Point mutations in a minibinder against L-threonylcarbamoyladenylate synthase

Target, L-threonylcarbamoyladenylate synthase from the Parcubacteria group (possibly a single domain of it): MRGQVFKVNIRRPERDIIQKTARIIKKGGLVIFPTETVYGLGCDATNPLAILKIYKIKGRPAGKAFPILVKDFKMLSEYAIFNKEQKNIMVHVKTPTNFVLKAKNLSPLAMQNRTAAFRISMHPWIKRLFRYLDKPLIATSANLSGQKPLSDPRKYHEVFGEKAELIEAVIFYGINRKKKGSRVIDLTHEKPVILRK

Starting design, a minibinder of 80 residues: SLKDEFAFVVIENGDDRIAVRFVDVDKIEKEIKKVRKLMKKGEANAAVLIYSDKEKFDDFKKKVKKIMGDYPTEVALDPN

Computed backbone of the complex, before any changes:
């Protein structure tokens, strides 16, 4: 299956590209897309077949929960269990952060010990995508396991080789030289635990 | 293919052990029972069962519910 590369304007996201990307994700496709940090590789977190494609590209998950993007707190409550204190913590953290919470209504393949790492993304392209996407979106880094994040996603064939055929769309906004993913805070304990700064 | 790589595996993720099976359309009950055996032994604590026949998928879901009972089980359709 051959992927298509779309050059996008993140300040004025093109509606047709957003709608096509949402359709690909809803049908279990894999996409590379911009995030607040590194380029992401993602799929529908409720679709086990799509998640298995990510496993094939990156190898087995080795005890890591995938970051999962959701639209807002209303959508978060469909896939996570949290109380008012946990919500207050999430509201007051202003940097891009994945929060580990007890999870529900996801594929077991998207969870670890019945938990998952959630983020409500404020990235303008992702916000527009969620106007057309009603699925929780896995957003792991776009790289082979143990390698640096992909800075120019147009070169995804060079990085992923034959496995690149599993990627149906690549959303290119420009070269992204960021190396570090989002912060990770575990909210499943009595007090928050920082897992990654 | 996904079927070739993940035909019948147990994926470990933290304390989770997830049995994944692409169920042969001709051996439905036999293959579901093999996964149930892993669950009974504690070798898996969740299951993902994947079926390829869209027209018989509702019947497949009913058989999974009957055989797997309360064991945590997800079913999915892959029409190839």
């Amino acid at each position: 299956m051959r992927g298509q590369v779309f050059k996008v304007n993140i300040r004025r996201p093109e509606r047709d590209i957003i709608q096509k990307t949402a359709r690909i994700i809803k049908k279990g496709g894999l996409v590379i897309f911009p995030t607040e940090t590194v380029y992401g590789l993602g799929c529908d977190a409720t679709n086990p077949l799509a998640i298995l494609k990510i496993y094939k590209i990156k190898g087995r998950p080795a005890g890591k929960a995938f970051p999962i993007l959701v639209k807002d707190f209303k959508m978060l409550s469909e896939y996570a269990i949290f109380n008012k204190e946990q919500k207050n913590i999430m509201v007051h953290v202003k940097t891009p952060t994945n929060f580990v919470l007890k999870a529900k209504n996801l594929s077991p393949l998207a969870m670890q010990n019945r938990t998952a790492a959630f983020r409500i993304s404020m990235h303008p392209w992702i916000k527009r995508l969620f106007r057309y996407l009603d699925k929780p979106l896995i957003a792991t880094s776009a790289n082979l396991s143990g390698q640096k994040p992909l800075s120019d996603p147009r070169k995804y064939h060079e990085v992923f080789g034959e496995k690149a055929e599993l990627i149906e769309a690549v959303i290119f906004y420009g070269i992204n030289r960021k190396k570090k993913g989002s912060r990770v805070i575990d909210l499943t304990h009595e007090k928050p635990v920082i897992l990654r700064k | 293919s996904l079927k070739d790589e993940f035909a019948f595996v147990v994926i470990e993720n933290g304390d989770d052990r997830i049995a994944v099976r692409f169920v042969d359309v001709d051996k439905i009950e036999k293959e579901i029972k093999k996964v149930r055996k892993l669950m009974k032994k504690g070798e898996a604590n969740a299951a993902v069962l994947i079926y390829s026949d869209k027209e018989k998928f509702d019947d497949f879901k009913k058989k999974v519910k009957k055989i797997m009972g309360d064991y945590p089980t997800e079913v999915a359709l892959d029409p190839n």

The site on the target combined a largely nonpolar helical surface (Pro48, Leu49, Leu52, Tyr55, Pro108 and Leu109), edged by Lys53 and Lys56, with more polar loops that included Thr46, Arg60 to Lys64, Ser107 and Met111 to Arg114. The binder faced it with four strands and several loop residues. All structures and binding changes described here were computed, and none was measured. Each design carried one binder mutation and was compared with the best design so far, initially the starting sequence.

1. A76E replaced Ala76, a residue of the binder's fourth strand that rested against the target's Pro48. The result was a large predicted loss. The glutamate reached Leu49 as well as Pro48, and binder Asp16 picked up a contact with target Gln112. The added contact probably could not repay the cost of placing a carboxylate against nonpolar side chains, with no charged partner.

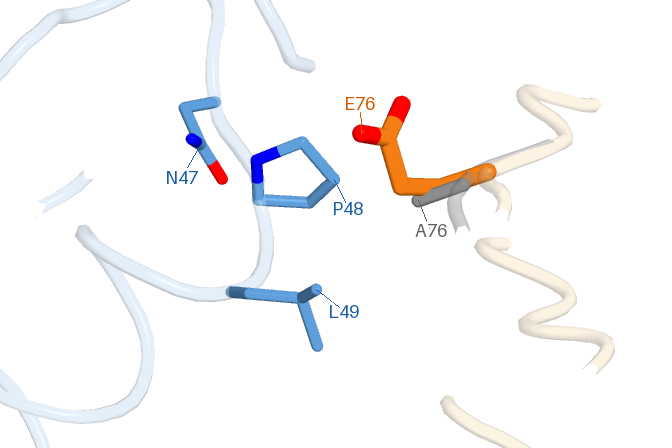
A76E beside target Asn47, Pro48 and Leu49, with the old side chain in gray, the new one in orange and target residues in blue. The close-ups each come from a single predicted structure, whose polar contacts are dashed; the description keeps to bonds found in a majority of the models.

2. E74A shortened Glu74, also on the fourth strand, which lay against target Pro48, Ser107 and Pro108 and hydrogen-bonded to Ser107. Predicted binding was much weaker. Alanine kept only the Pro108 contact, although binder Ala76 now met target Leu49. A methyl group was presumably too short to fill this space, and it offered Ser107 no polar partner.

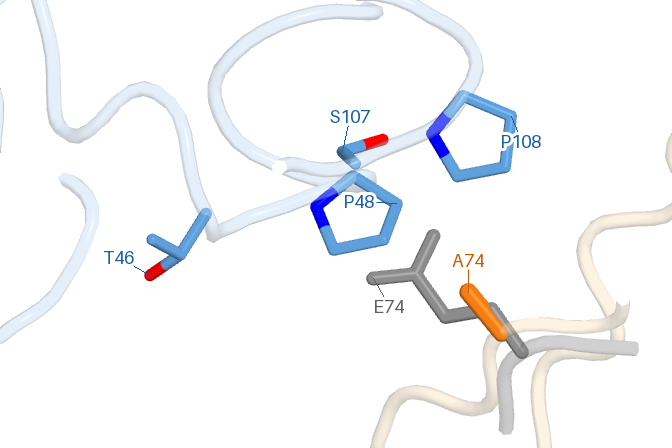
E74A with target Thr46, Pro48, Ser107 and Pro108.

3. N13S altered Asn13 on the binder's first strand, where it touched target Gln112 and formed a hydrogen bond with the backbone of Met111. The prediction was essentially unchanged. Serine gave up the Gln112 contact but kept the bond to Met111, suggesting that a smaller polar group was adequate in this setting. Asn13 was retained.

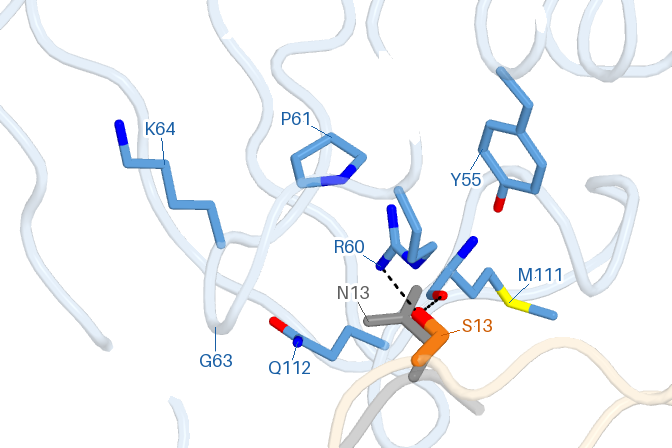
N13S among target residues including Arg60, Pro61, Met111 and Gln112.

4. F6E put a charge in place of Phe6, a binder loop residue that leaned on target Leu52. This design came out far behind in the prediction. The glutamate made no lasting contact with the target. Nearby, binder Leu2 lost Leu52 and Lys53, and Glu5 no longer lay against Lys56, while Ile11 gained Leu109. The aromatic ring thus appeared to hold its neighbors on the target helix as well as covering Leu52.

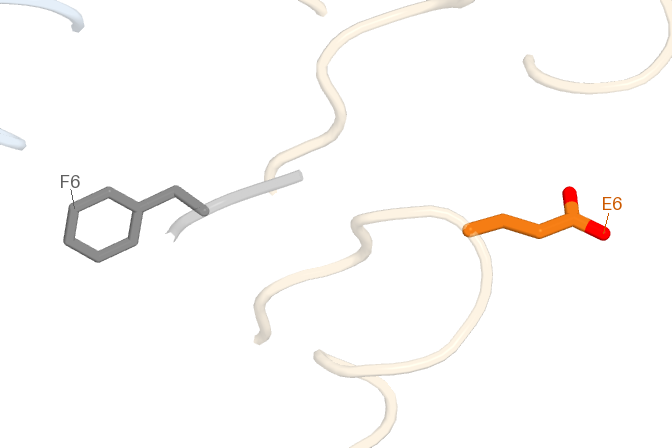
F6E, with the earlier binder superimposed on the new pose and no target residue near enough to be drawn.

5. V48Y enlarged Val48 on the binder's third strand, which nestled among target Pro48, Pro108 and Leu109. A large predicted loss followed. The binder could not be placed on the target with confidence, so no new contacts could be assigned. Most likely, a space suited to a compact, branched side chain had no room for a tyrosine ring.

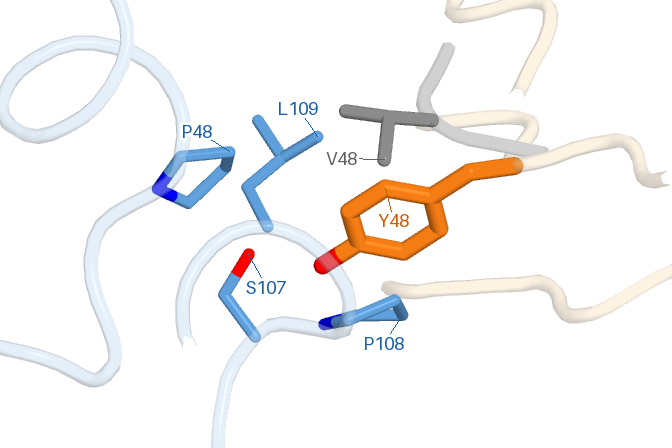
V48Y with target Pro48, Ser107, Pro108 and Leu109.

6. G14D added a side chain at Gly14, a binder loop residue that only grazed target Gly63, Gln112 and Asn113. The design came out about level in the prediction and was not kept. Aspartate contacted Gly63 and Gln112 and hydrogen-bonded to the latter, but the backbone of binder Asp15 lost its hydrogen bond to Asn113. The gain and the loss may have cancelled.

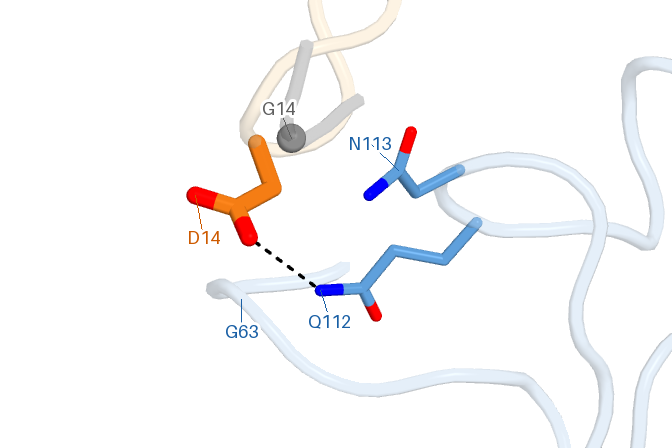
G14D near target Gly63, Gln112 and Asn113.

7. E74Q exchanged the carboxylate of binder Glu74 for an amide, at the position that touched target Pro48, Ser107 and Pro108 and hydrogen-bonded to Ser107. Predicted binding was stronger, and this became the best design so far. Glutamine preserved those interactions and added a hydrogen bond to the backbone of target Thr46. The likely reason was that an amide, unlike a carboxylate, can donate a hydrogen bond to a backbone carbonyl. A neutral group should also be easier to bury between prolines.

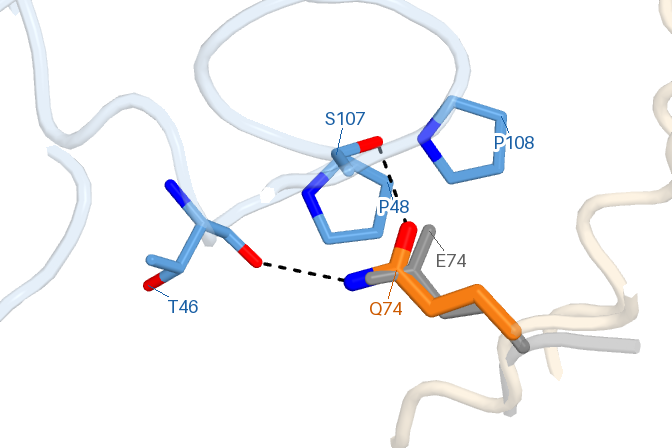
E74Q shown against target Thr46, Pro48, Ser107 and Pro108.

8. G14Y, made on the design carrying Gln74, introduced a ring at binder Gly14, which was then just brushing target Gly63 and Gln112. It gave a predicted loss. Tyrosine lay against both residues, but binder Asp15 lost contact with target Asn113. As with aspartate, a side chain here seemed to disturb the next residue, and tyrosine made no hydrogen bond in compensation.

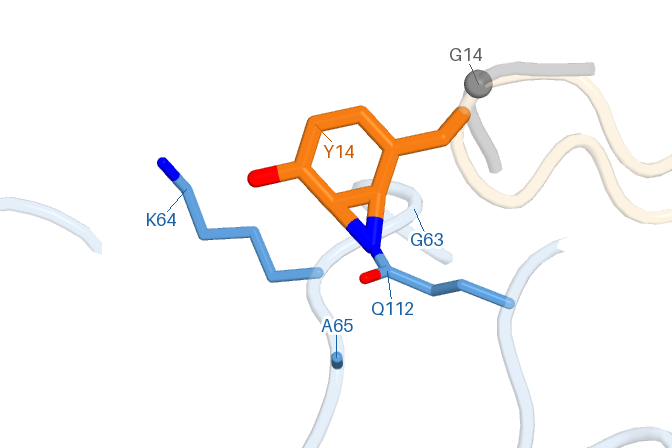
G14Y beside target Gly63, Lys64, Ala65 and Gln112.

9. Q74L substituted a nonpolar side chain for binder Gln74, which hydrogen-bonded to target Ser107 and the Thr46 backbone while resting on Pro48, Ser107 and Pro108. The design fell far behind in the prediction. Leucine held no persistent target contact. Binder Leu2 and Asp78 also lost target Leu49, and Phe22 lost Leu52. The polar tip of glutamine may therefore have helped to position the binder as a whole.

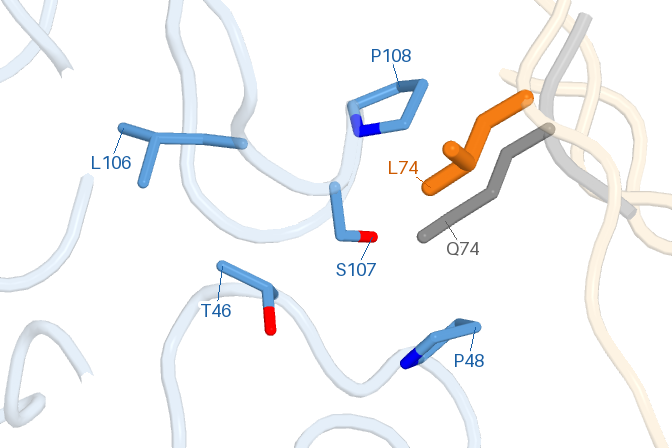
Q74L with target Thr46, Pro48, Leu106, Ser107 and Pro108.

10. N13D placed a negative charge at binder Asn13, whose only steady contact in the best design so far was target Gln112. No appreciable change was predicted, and the mutation was not kept. Aspartate touched Pro61 instead. With Asn13 so lightly engaged in this model, trading one contact for another probably mattered little.

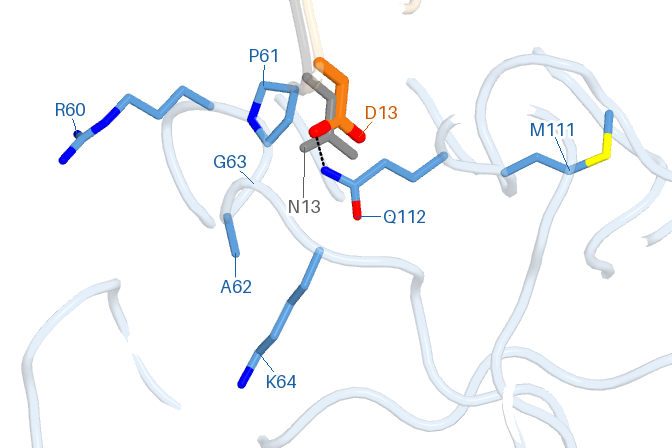
N13D near the target loop from Arg60 to Lys64, with Met111 and Gln112.

11. Q74N removed a methylene group from binder Gln74, which sat against target Pro48 and Pro108 and bridged Ser107 and the Thr46 backbone through hydrogen bonds. Predicted binding was far weaker. Asparagine still touched the prolines and bonded to Ser107, but the bond to Thr46 was gone, and binder Phe22 lost target Leu52. An amide alone was apparently insufficient without the reach of the longer side chain.

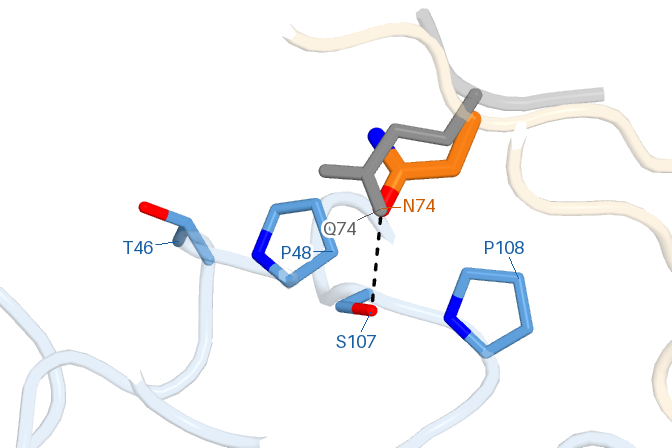
Q74N alongside target Thr46, Pro48, Ser107 and Pro108.

12. F6Y added a hydroxyl to binder Phe6, the ring that covered target Leu52. The prediction showed neither a clear gain nor a clear loss, and Phe6 stayed. Tyrosine made the same contact with Leu52. Taken with F6E, this suggested that the ring supplied the useful interaction and that a hydroxyl at its edge was tolerated.

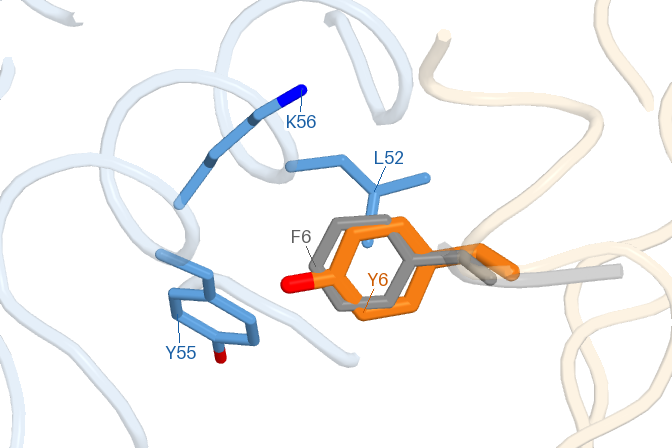
F6Y with target Leu52, Tyr55 and Lys56.

13. D15N neutralized Asp15, a binder loop residue that lay against target Asn113. This design came out ahead in the prediction and became the best design so far, now carrying Asn15 and Gln74. Residue 15 hydrogen-bonded to Asn113 through its own backbone, a bond present in the starting design but absent from the model with E74Q alone. Because the new amide did not make this bond, its effect was probably indirect. Removing a charge next to binder Asp16 may have helped the loop settle against the target.

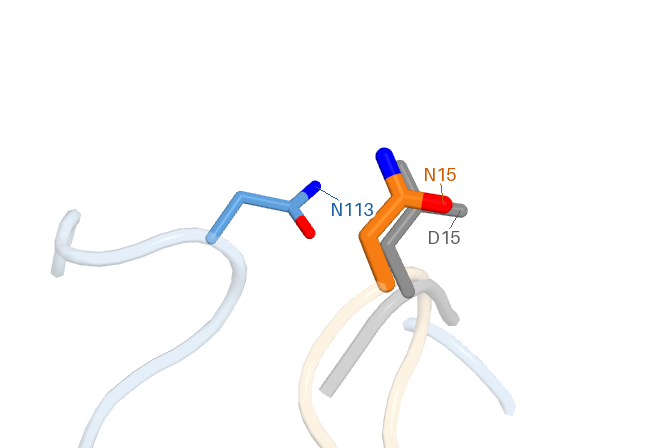
D15N next to target Asn113.

14. N45T changed Asn45, a binder loop residue with no regular contact with the target. Predicted binding stayed about the same, and the mutation was not carried forward. Threonine likewise stayed clear of the target, as expected for a position outside the interface.

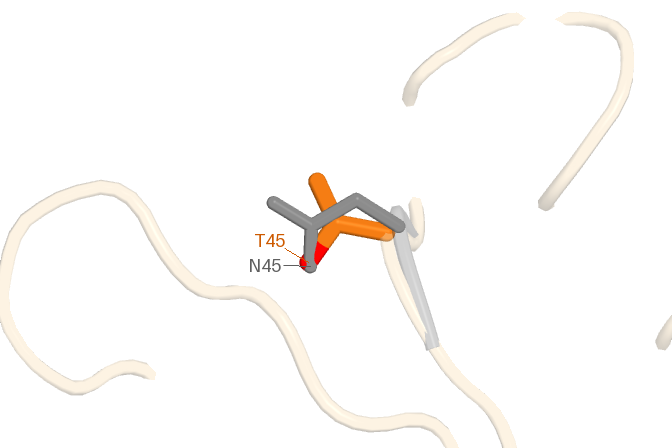
N45T, with no target residue within drawing distance.

15. F6E was applied again, this time alongside Asn15 and Gln74, where binder Phe6 still rested on target Leu52. The predicted loss was again large. Glutamate found no stable partner, and binder Leu2 came away from target Leu49, Leu52 and Lys53. The improvements elsewhere evidently could not replace the nonpolar cover that this end of the binder gave the helix.

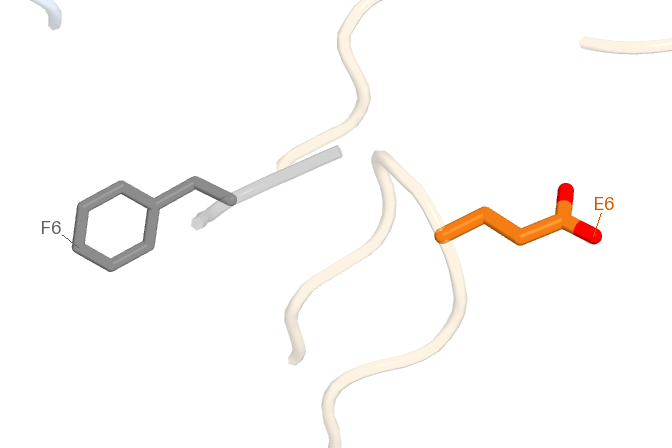
F6E in the Asn15 and Gln74 background, with the earlier binder overlaid on the new pose and no target residue close enough to show.

16. Q74L was also repeated with Asn15 present, replacing the binder glutamine that hydrogen-bonded to target Thr46 and Ser107 beside Pro48 and Pro108. Predicted binding was much weaker. This time leucine stayed against Pro48, Ser107 and Pro108, but without hydrogen bonds. Binder Phe6 gained target Tyr55 and Lys56, and Ile11 gained Leu109, whereas Leu2 lost Leu49 and Asn13 lost Pro61 and its bond to the Gly63 backbone. Nonpolar contact at position 74 thus seemed no substitute for polar anchoring, even when the space was filled.

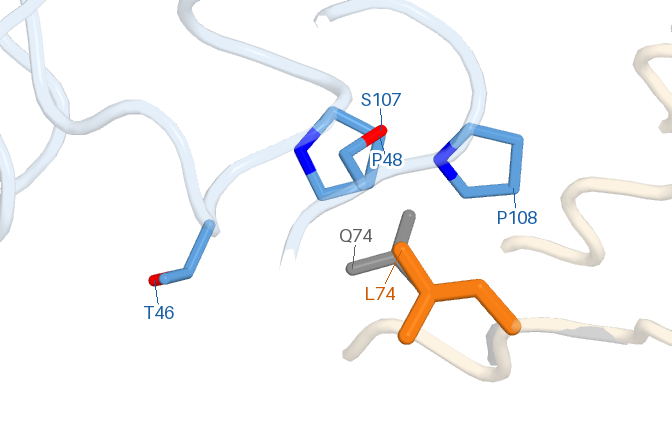
Q74L in the Asn15 background, with target Thr46, Pro48, Ser107 and Pro108.

17. N13D was revisited with Asn15 in place. Binder Asn13 now touched target Pro61 and Gln112 and hydrogen-bonded to the backbones of Gly63, Lys64 and Met111. The design came out behind in the prediction. Aspartate kept the Gly63 bond, formed a salt bridge with Arg60 and hydrogen-bonded to Gln112, but lost Pro61 and the bonds to Lys64 and Met111. The salt bridge apparently did not make up for an amide that could both donate and accept hydrogen bonds. The same mutation had been neutral in design 10, probably because Asn13 then had less to lose.

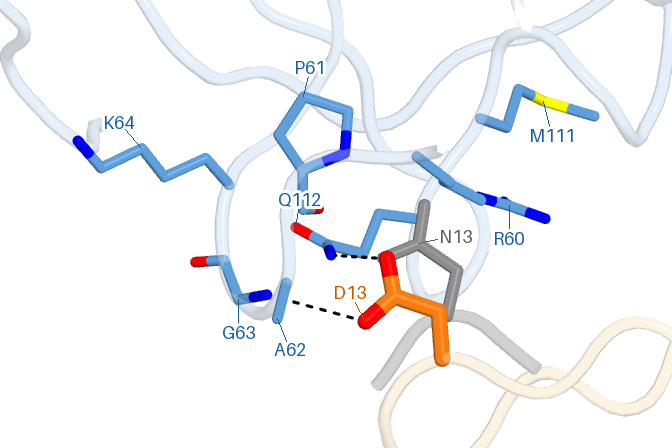
N13D in the Asn15 background, with target Arg60 to Lys64, Met111 and Gln112.

18. L77F enlarged Leu77 on the binder's fourth strand, which made only glancing contact with target Leu49. The prediction hardly moved, and the mutation was not kept. Phenylalanine was equally marginal to Leu49, so the extra bulk presumably added little to the interface.

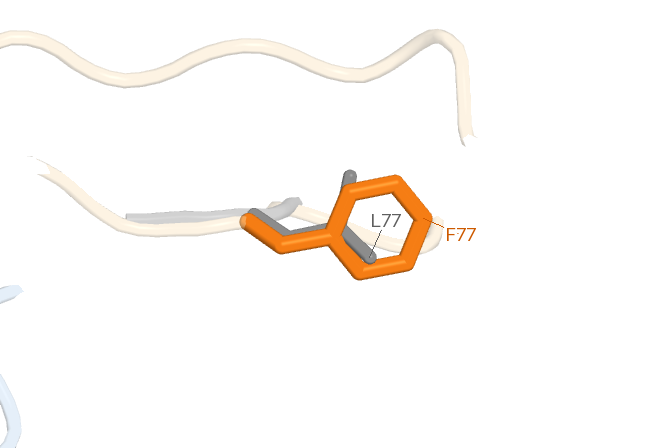
L77F, for which no target residue lay close enough to be drawn.

The best design overall was design 13, which combined E74Q and D15N. Its interface was modelled with confidence, and its predicted binding was stronger than that of the starting design.

Final sequence: SLKDEFAFVVIENGNDRIAVRFVDVDKIEKEIKKVRKLMKKGEANAAVLIYSDKEKFDDFKKKVKKIMGDYPTQVALDPN

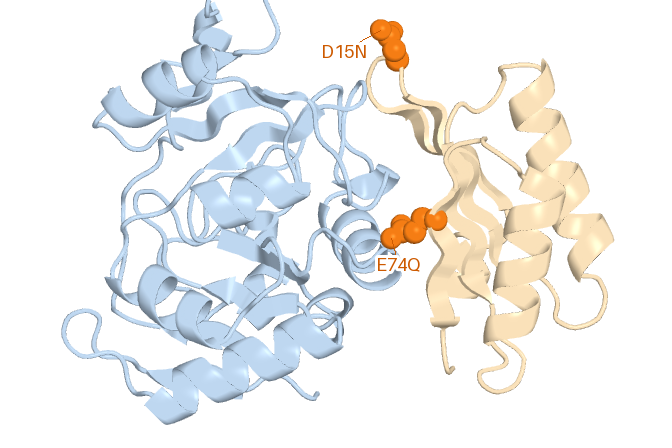
The final complex, with the target in pale blue, the binder in pale orange and the side chains that differed from the start as orange spheres.

Across the target's helical surface, the predictions favored nonpolar side chains of suitable size. These were an aromatic ring at binder position 6 (phenylalanine or tyrosine) over target Leu52, the compact Val48 among target Pro48, Pro108 and Leu109, and the small Ala76 against target Pro48. Glutamate at position 6 or 76 and tyrosine at 48 gave large predicted losses. Binder Leu2, Ile11, Ile18, Phe22, Ala46, Ile50 and Asp78 also contacted this surface, Glu5 formed a salt bridge with target Lys56, and Asp16 bonded to the Asn113 backbone, but none of these was varied.

At the target's loops, the predictions favored neutral amides. Binder position 74 did best with glutamine, which was long enough to reach both Ser107 and the Thr46 backbone. Glutamate was less favorable there, and alanine, asparagine and leucine were strongly disfavored. Asparagine was preferred to aspartate at position 15, beside target Asn113, and also at position 13 once that residue engaged the backbones of Gly63, Lys64 and Met111. Neither replacement improved on Gly14, where a bulky ring was disfavored, and the mutations at peripheral positions 45 and 77 made little predicted difference.